Mutations in a minibinder against MraZ

The target was the transcriptional regulator MraZ.

Target sequence: MFQGASSLSLDAKGRLSVPTRHRDVLVATAAGLLTITRHPHGCLMLFPRPEWEKFRERIAELPMSAQWWKRIFLGNAMDVEIDATGRVLISPELRQAAGIAKDTMLLGMGRHFELWDKASYEAQEAQAMQGAMPDVFKDFSF

Starting binder sequence: SYADMSPEDQAGTDEFAALLARFFEENREEVNRQVIGDGMSPAEFLMAHLLFDPVWELFRRFMRQ

Modelled complex:
């Protein structure tokens, strides 16, 4: 559904101009409604509202031992709408949490998006190219 | 991150990581069939687990044992 990378700059108010190819789909399938939350890798996730509702229900079913993950996903969730100019606000709190300054990379991830600070994305990509991936079980430090 | 968590959050995180490890070991073939690619990061696994409905239902049943 959503794929490809877009290099985008936030405006002075912290708004992201949603690429037209994505905006048309988001308006048609989700009435322009999104929910934004934190990702454990330090970026943000942007969900069309129906996909967020599915994700939220699954997170709620996790055991008490996953309380830190529940806090990350649910506690940081902010509902937003694409405005009349095709923009969506990324709150100061979410920008600070993700280290987002001005230049960003928006990635289509199938049914949702990732939004990265551009420099952070490039550093993460360079690390992955070196093959230095942590042990998945030890890195579930949540 | 982990170091910044309260002791309770750290203990919960360790317990949840152990649950996921058991899930992977007990369901390795089915998870590998549903999730393309080995060596998935924790965040990639969590997202793939939540985005691939067959894996979610398997995990849900595992949690209820």
């Amino acid at each position: 559904m959503f794929q490809g990378a877009s290099s985008l700059s936030l405006d002075a108010k912290g708004r992201l101009s949603v690429p037209t190819r994505h905006r048309d789909v988001l308006v048609a399938t989700a009435a322009g409604l999104l929910t934004i939350t934190r990702h454990p890798h330090g970026c943000l996730m942007l969900f069309p509202r129906p996909e967020w509702e599915k994700f939220r229900e699954r997170i709620a079913e996790l055991p008490m031992s996953a309380q830190w993950w529940k806090r990350i996903f649910l506690g940081n969730a902010m509902d937003v709408e694409i405005d009349a100019t095709g923009r969506v606000l990324i709150s100061p709190e979410l920008r600070q949490a993700a280290g987002i300054a001005k230049d960003t990379m928006l990635l289509g991830m199938g049914r949702h998006f990732e939004l990265w600070d551009k420099a952070s994305y490039e550093a993460q990509e360079a690390q992955a190219m070196q093959g230095a991936m942590p042990d998945v079980f030890k890195d579930f430090s949540f | 991150s982990y170091a910044d968590m309260s002791p309770e959050d750290q203990a919960g995180t360790d317990e949840f990581a152990a649950l996921l490890a058991r899930f992977f070991e007990e369901n390795r073939e089915e998870v590998n069939r549903q999730v393309i690619g080995d060596g998935m990061s924790p965040a990639e696994f969590l997202m793939a687990h939540l985005l691939f409905d067959p894996v979610w239902e398997l995990f849900r049943r595992f949690m209820r044992q």

All structures and effects on binding described here came from computation rather than measurement.

The first trial made A3E in the binder's N-terminal loop, where Ala3 had no lasting contact with the target. Predicted affinity rose, and the variant became the parent sequence, the best design so far and the base for further mutations. Glu3 found no stable partner either, so direct contacts did not explain the gain.

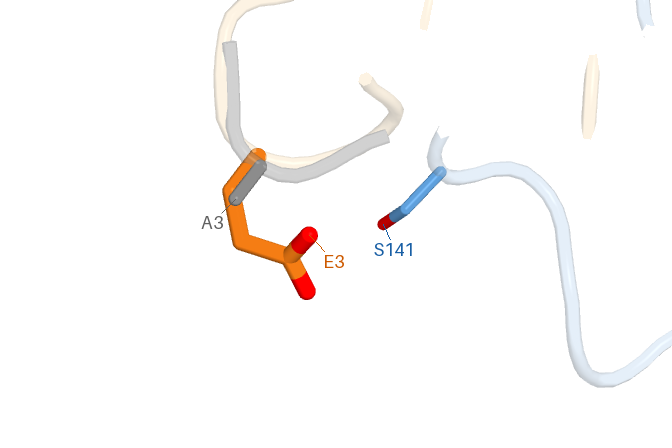
A3E, with the old side chain in gray, the new one in orange and target Ser141 in blue. In every panel, a dashed line is a polar contact in that particular model; the text follows the consensus of the predictions, so the two can differ.

The second trial combined F52D and W56R. Loop residue Phe52 lay against target Phe55 and His112, while Trp56 in helix 3 covered target Arg58, Glu61 and Leu62. The variant was predicted to bind far worse and could not be placed reliably. Putting charges in place of aromatic rings probably spoiled the packing, although neither mutation could be blamed individually.

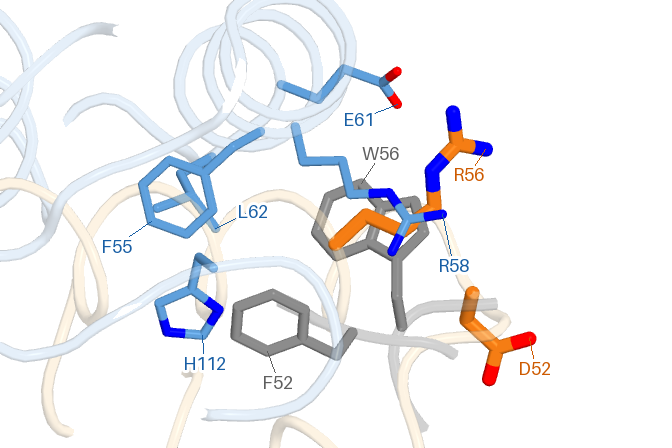
F52D and W56R overlaid on the parent pose, with target Phe55, Arg58, Glu61, Leu62 and His112.

Next came G39L with P42E. Gly39, in a loop, grazed target Met133, Pro134 and Val136, and Pro42 in helix 2 rested on target Phe137 and Phe140. Predicted affinity fell sharply, leaving no well-defined complex. Losing glycine and proline may have disturbed the turn into helix 2, or glutamate may have suited the aromatic surface poorly.

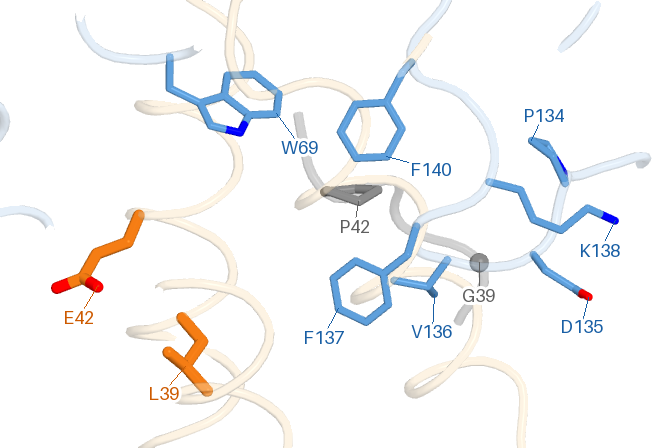
G39L and P42E overlaid on the parent pose, near target Pro134, Val136, Phe137 and Phe140.

The fourth trial made W56D alone, replacing the ring that lay over target Arg58, Glu61 and Leu62. This was expected to reduce affinity greatly, and the binder's position became uncertain. Aspartate offers little nonpolar surface, and its charge was plausibly repelled by Glu61.

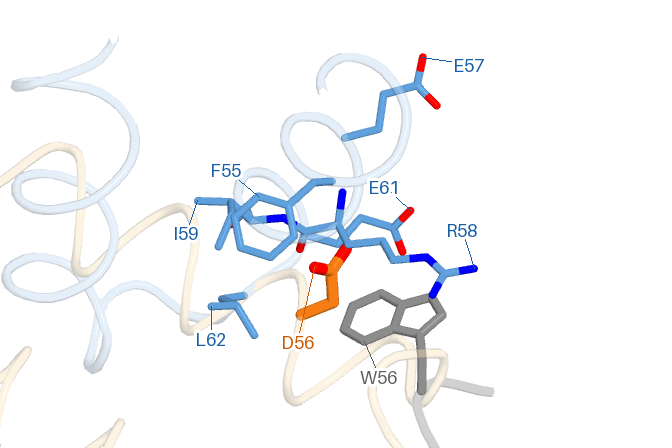
W56D overlaid on the parent pose, near target Arg58, Glu61 and Leu62.

The fifth trial paired L51V with R60N. Leu51 in helix 2 touched target Phe55, Arg58, Ile59 and Leu62, with a backbone hydrogen bond to Arg58, and Arg60 in helix 3 formed a salt bridge with target Glu61. The pair was predicted to diminish binding severely, and no dependable arrangement emerged. Both replacements were shorter and may have failed to reach these partners.

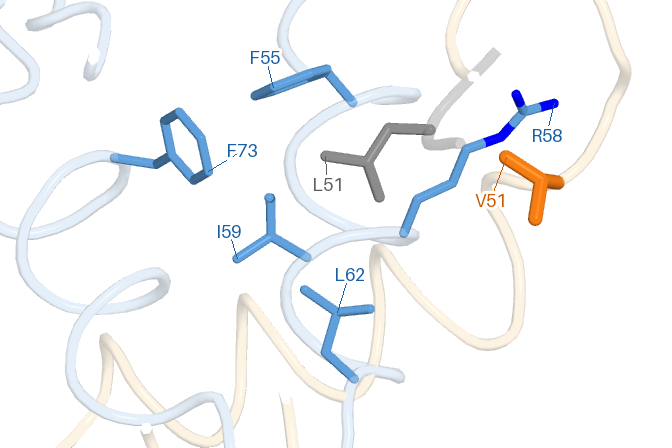
L51V overlaid on the parent pose, with target Phe55, Arg58, Ile59, Leu62 and Phe73.

In the sixth trial, S41T altered the loop before helix 2, where Ser41 brushed target His41 and Val136. Predicted affinity fell. Thr41 did pack against target Asp139, so an added contact was no guarantee of improvement. Its branched side chain may have fitted the turn less comfortably.

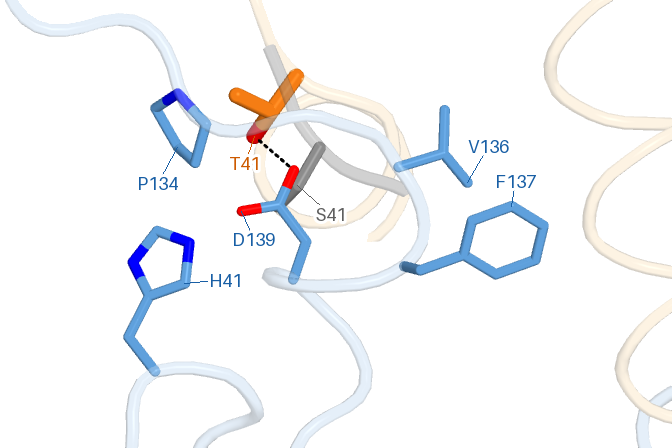
S41T with target His41, Val136 and Asp139.

G12N and D53W were tried together. Gly12 in helix 1 lightly touched target Ser65, and Asp53 in helix 3 made a salt bridge with target Arg58. The combination was expected to hurt binding badly and gave no trustworthy placement. Tryptophan could not keep the salt bridge, though crowding by Asn12 might also have contributed.

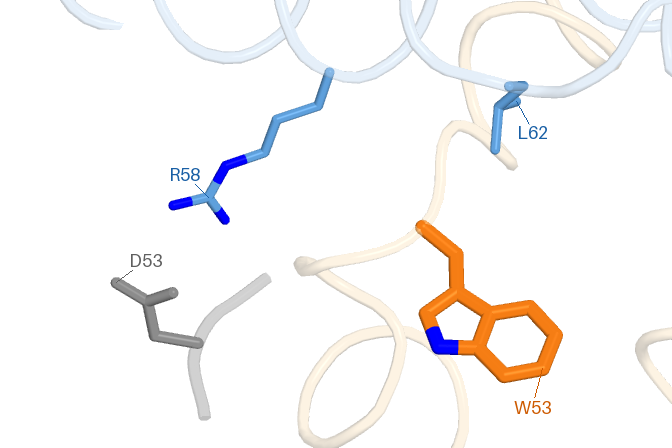
D53W overlaid on the parent pose, with target Arg58 and Leu62.

The eighth trial, S41N, returned to the loop serine beside target His41 and Val136. This variant was predicted to bind worse. Asn41 held no persistent contact with the target. Taken with the threonine result, this suggested that the turn preferred a small serine to larger polar residues.

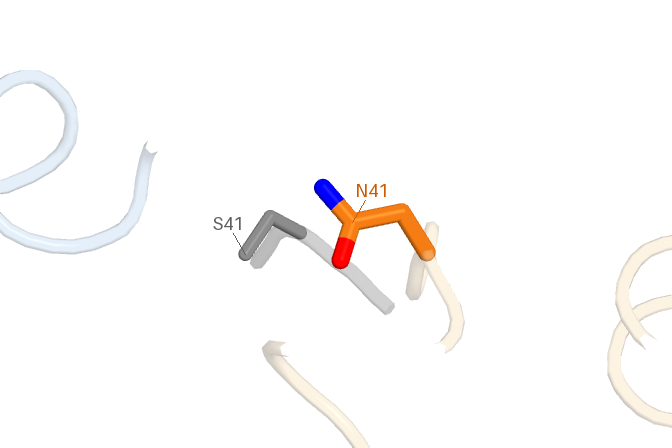
S41N, with the parent binder overlaid on the variant's pose.

The ninth trial made R60N by itself, removing the arginine paired with target Glu61. It was predicted to diminish binding. Asn60 only skimmed Glu61, so the lost salt bridge was the likely cost. The penalty was smaller than in the fifth trial, implying that L51V had added damage there.

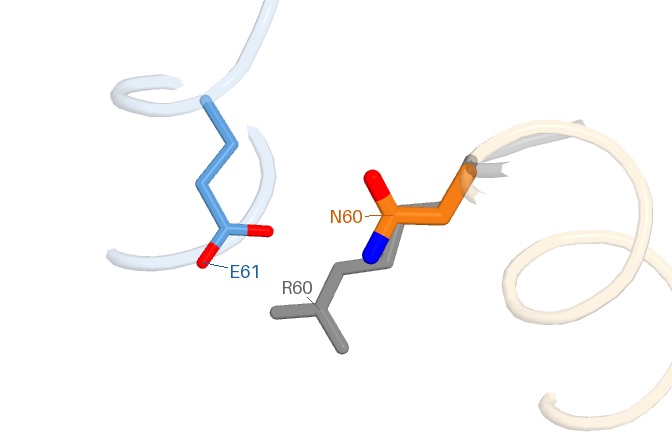
R60N with target Glu61.

The tenth trial joined T13Y to W56Q. Thr13 in helix 1 made glancing contact with target Ser65 and Trp68, while Trp56 lay on target Arg58, Glu61 and Leu62. Predicted affinity fell steeply, and no binding mode could be assigned with confidence. A bulky tyrosine may have crowded helix 1 against the target while helix 3 lost packing, but the effects were not separated.

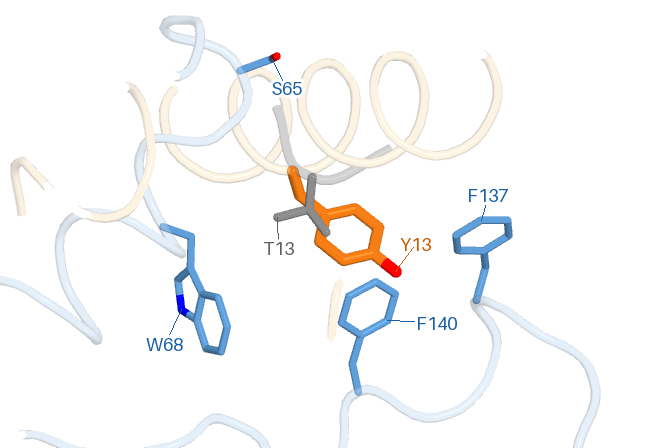
T13Y overlaid on the parent pose, with target Ser65, Trp68, Phe137 and Phe140.

The eleventh trial introduced A43P and F52N. Ala43, early in helix 2, sat against target Pro40 and Trp69, and Phe52 against target Phe55 and His112. Together they were predicted to boost binding, and both entered the parent sequence. Pro43 kept alanine's partners, whereas Asn52 merely grazed target Arg58. Elsewhere, binder Leu51 gained a backbone hydrogen bond to target Arg111, and binder Arg64 a salt bridge with target Glu61. Proline often suits the first turn of a helix and asparagine a connecting loop, so the pair may have reseated helix 2, though neither could be credited alone.

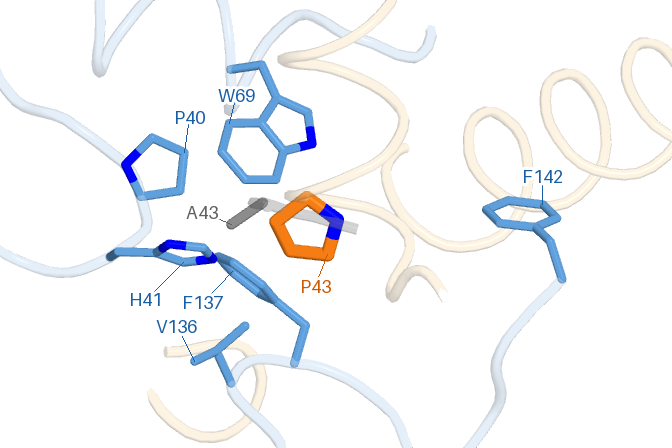
A43P with target Pro40, His41 and Trp69.

H49A then shortened a helix 2 residue that only just reached target Arg58. The mutation was expected to enhance affinity and was carried forward. Ala49 remained at the margin, but binder Glu44 gained a hydrogen bond to target His41, and binder Leu46 and Met63 gained packing against target Leu62. The benefit was probably indirect, with alanine stabilizing the helix or letting its neighbors settle closer.

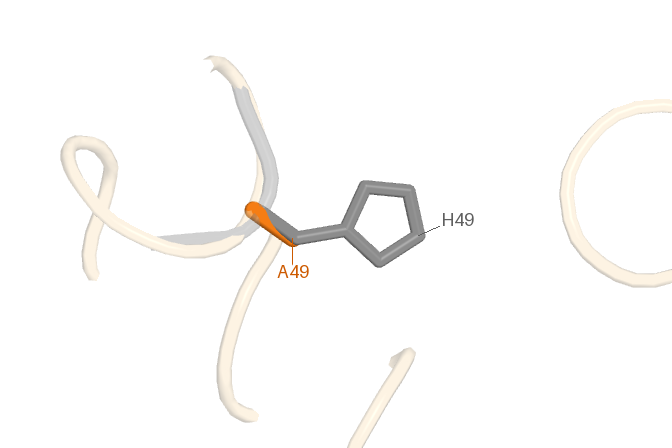
H49A in the binder.

The thirteenth trial made L50F. Leu50 in helix 2 nestled among target Phe55, Arg58, Ile59 and Phe73, with a backbone hydrogen bond to Arg58. The variant was predicted to bind worse. Phe50 retained only the hydrogen bond, and the binder shifted. Its Phe24 now met target Phe137, and its Ser41 replaced Glu44 in bonding to target His41, but its Pro43 and Leu46 lost their respective packing on target Trp69 and Leu62. The ring was apparently too bulky for the space that leucine filled.

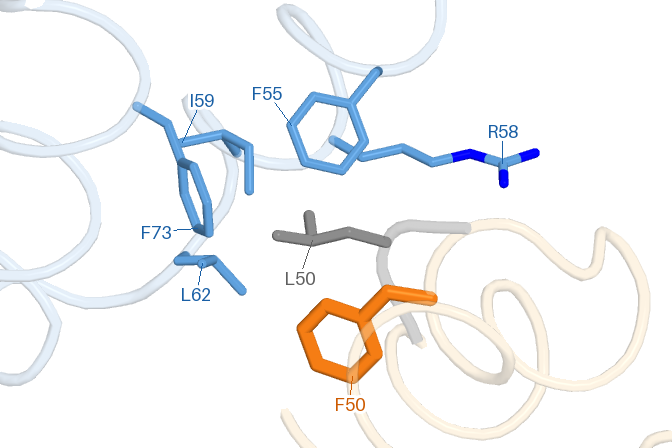
L50F with target Phe55, Arg58, Ile59, Leu62 and Phe73.

In the fourteenth trial, E15Q neutralized a helix 1 glutamate that leaned on target Ser65. Predicted affinity was essentially unchanged, and the parent sequence was retained. Gln15 made the same contact, which suggested that the charge mattered little.

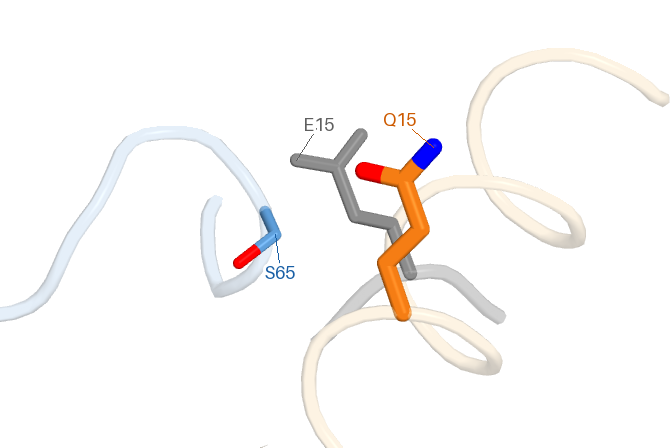
E15Q with target Ser65.

The fifteenth trial repeated R60N in the updated parent sequence, where Arg60 still formed its salt bridge with target Glu61. Predicted binding stayed about level, and the mutation was not adopted. Asn60 again scarcely reached Glu61, so its contacts did not explain the difference from the ninth trial. The intervening mutations may have made the bridge less important.

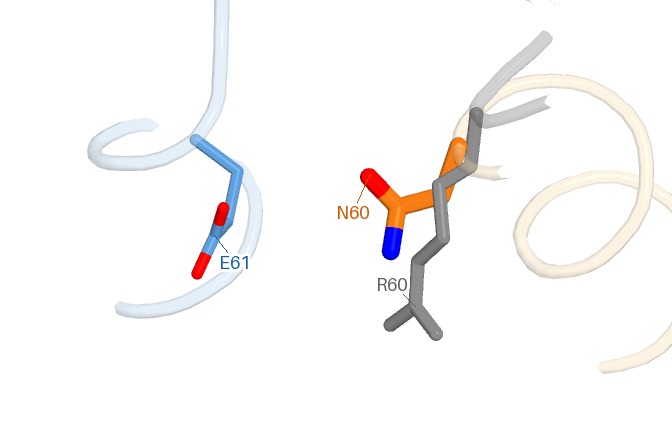
R60N beside target Glu61.

E8A followed, at a helix 1 glutamate with no regular partner on the target. The variant was predicted to bind about equally well and was set aside. Ala8 likewise made no lasting contact, consistent with a position outside the interface.

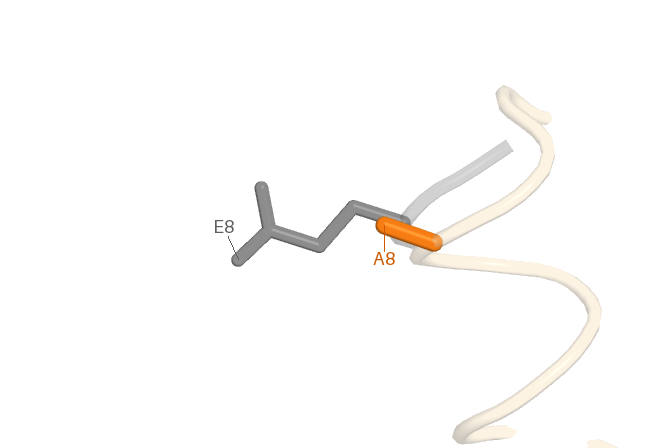
E8A in the binder.

The seventeenth trial made L51K, at a leucine that by then lay against target Phe47, Phe55 and His112. Predicted affinity fell drastically, and the binder had no clear placement. Burying a charge among these rings was probably costly. With the earlier valine variant, this suggested that both leucine's reach and its nonpolar character mattered.

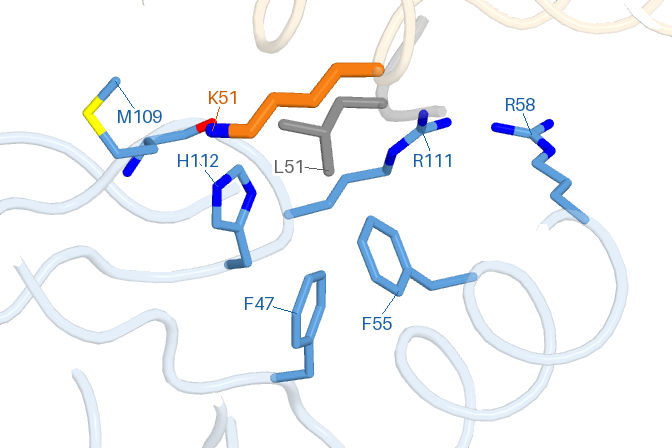
L51K overlaid on the parent pose, near target Phe47, Phe55, Arg111 and His112.

The eighteenth trial tested W56Q alone, at the tryptophan spanning target Arg58, Glu61 and Leu62. Predicted affinity hardly moved, and the parent sequence kept Trp56. Gln56 still packed against Arg58, although binder Met63 lost contact with target Leu62. The ring thus seemed dispensable here, and the earlier losses may have owed more to charge at this position or to the accompanying mutations. Those trials had used a different parent sequence, however, which may have depended more on tryptophan.

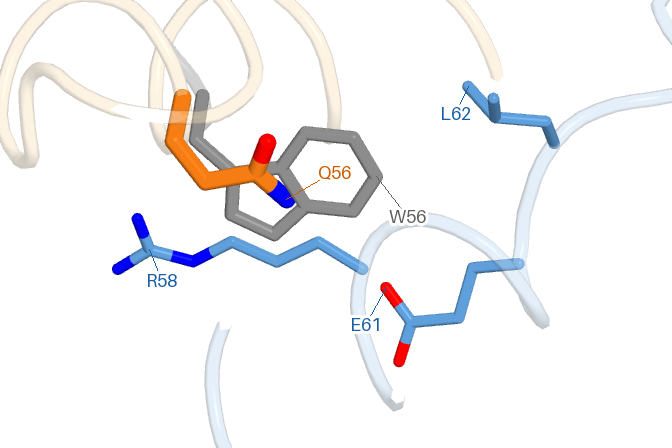
W56Q with target Arg58, Glu61 and Leu62.

The nineteenth trial combined D38Q and L46V. Loop residue Asp38 brushed target Phe137, and Leu46 in helix 2 touched target Leu62 and Trp69. The pair was expected to reduce affinity and was not kept. Gln38 had no stable contact, Val46 reached only Trp69, and binder Glu44 lost its hydrogen bond to target His41. The shorter valine was the likelier cause, but it was not tested alone.

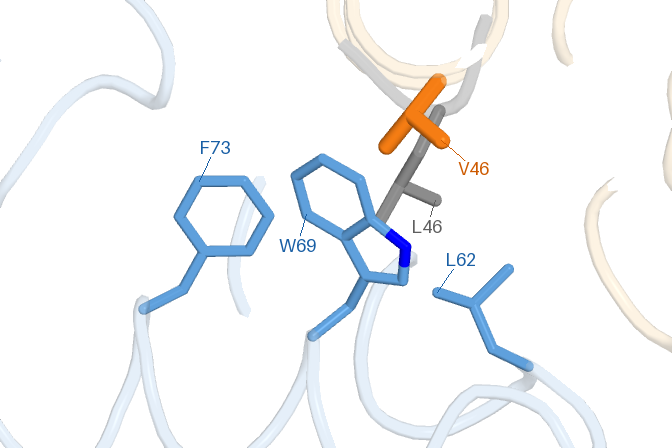
L46V with target Leu62, Trp69 and Phe73.

The best design overall carried A3E, A43P, H49A and F52N. It was predicted to bind far better than the starting binder, with a confidently modelled interface.

Final binder sequence: SYEDMSPEDQAGTDEFAALLARFFEENREEVNRQVIGDGMSPPEFLMAALLNDPVWELFRRFMRQ

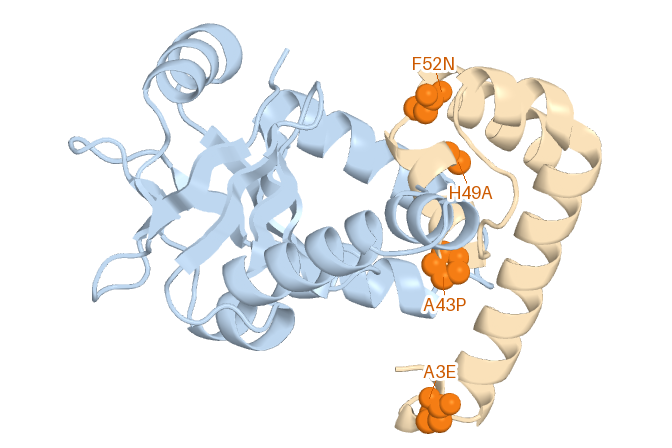
The final complex, with the target in pale blue, the binder in pale orange and the mutated side chains as orange spheres.

The predictions favored a binder with a nonpolar face on helix 2. Leu46 met target Leu62 and Trp69, Leu50 fitted among target Phe55, Ile59 and Phe73, and Leu51 met target Phe47, Phe55 and His112. Leucine was preferred to the alternatives tried at each. Other contacts were modelled but never varied: binder Met47 lay near target Met45, Phe55 and Phe73, binder Phe16 against target Leu62, Pro63 and Trp69, and binder Met5 and Asp9 against target Trp68.

Around this core, binder Asp53 paired with target Lys54, Arg58 and Arg111, which suggested a need for an acidic residue there, while binder Asp9 paired with target Arg71 and binder Glu44 bonded to target His41. The predictions also favored Glu3, Ser41, Ala49 and the Pro43 and Asn52 pair, probably for indirect reasons. In the best design, positions 15, 56 and 60 each tolerated a neutral amide. The changes to avoid, by these predictions, were a larger ring at position 50, a charge at 51, aspartate at 56 and, less certainly, shorter side chains at 46 and 51 or replacement of Gly39 and Pro42 together.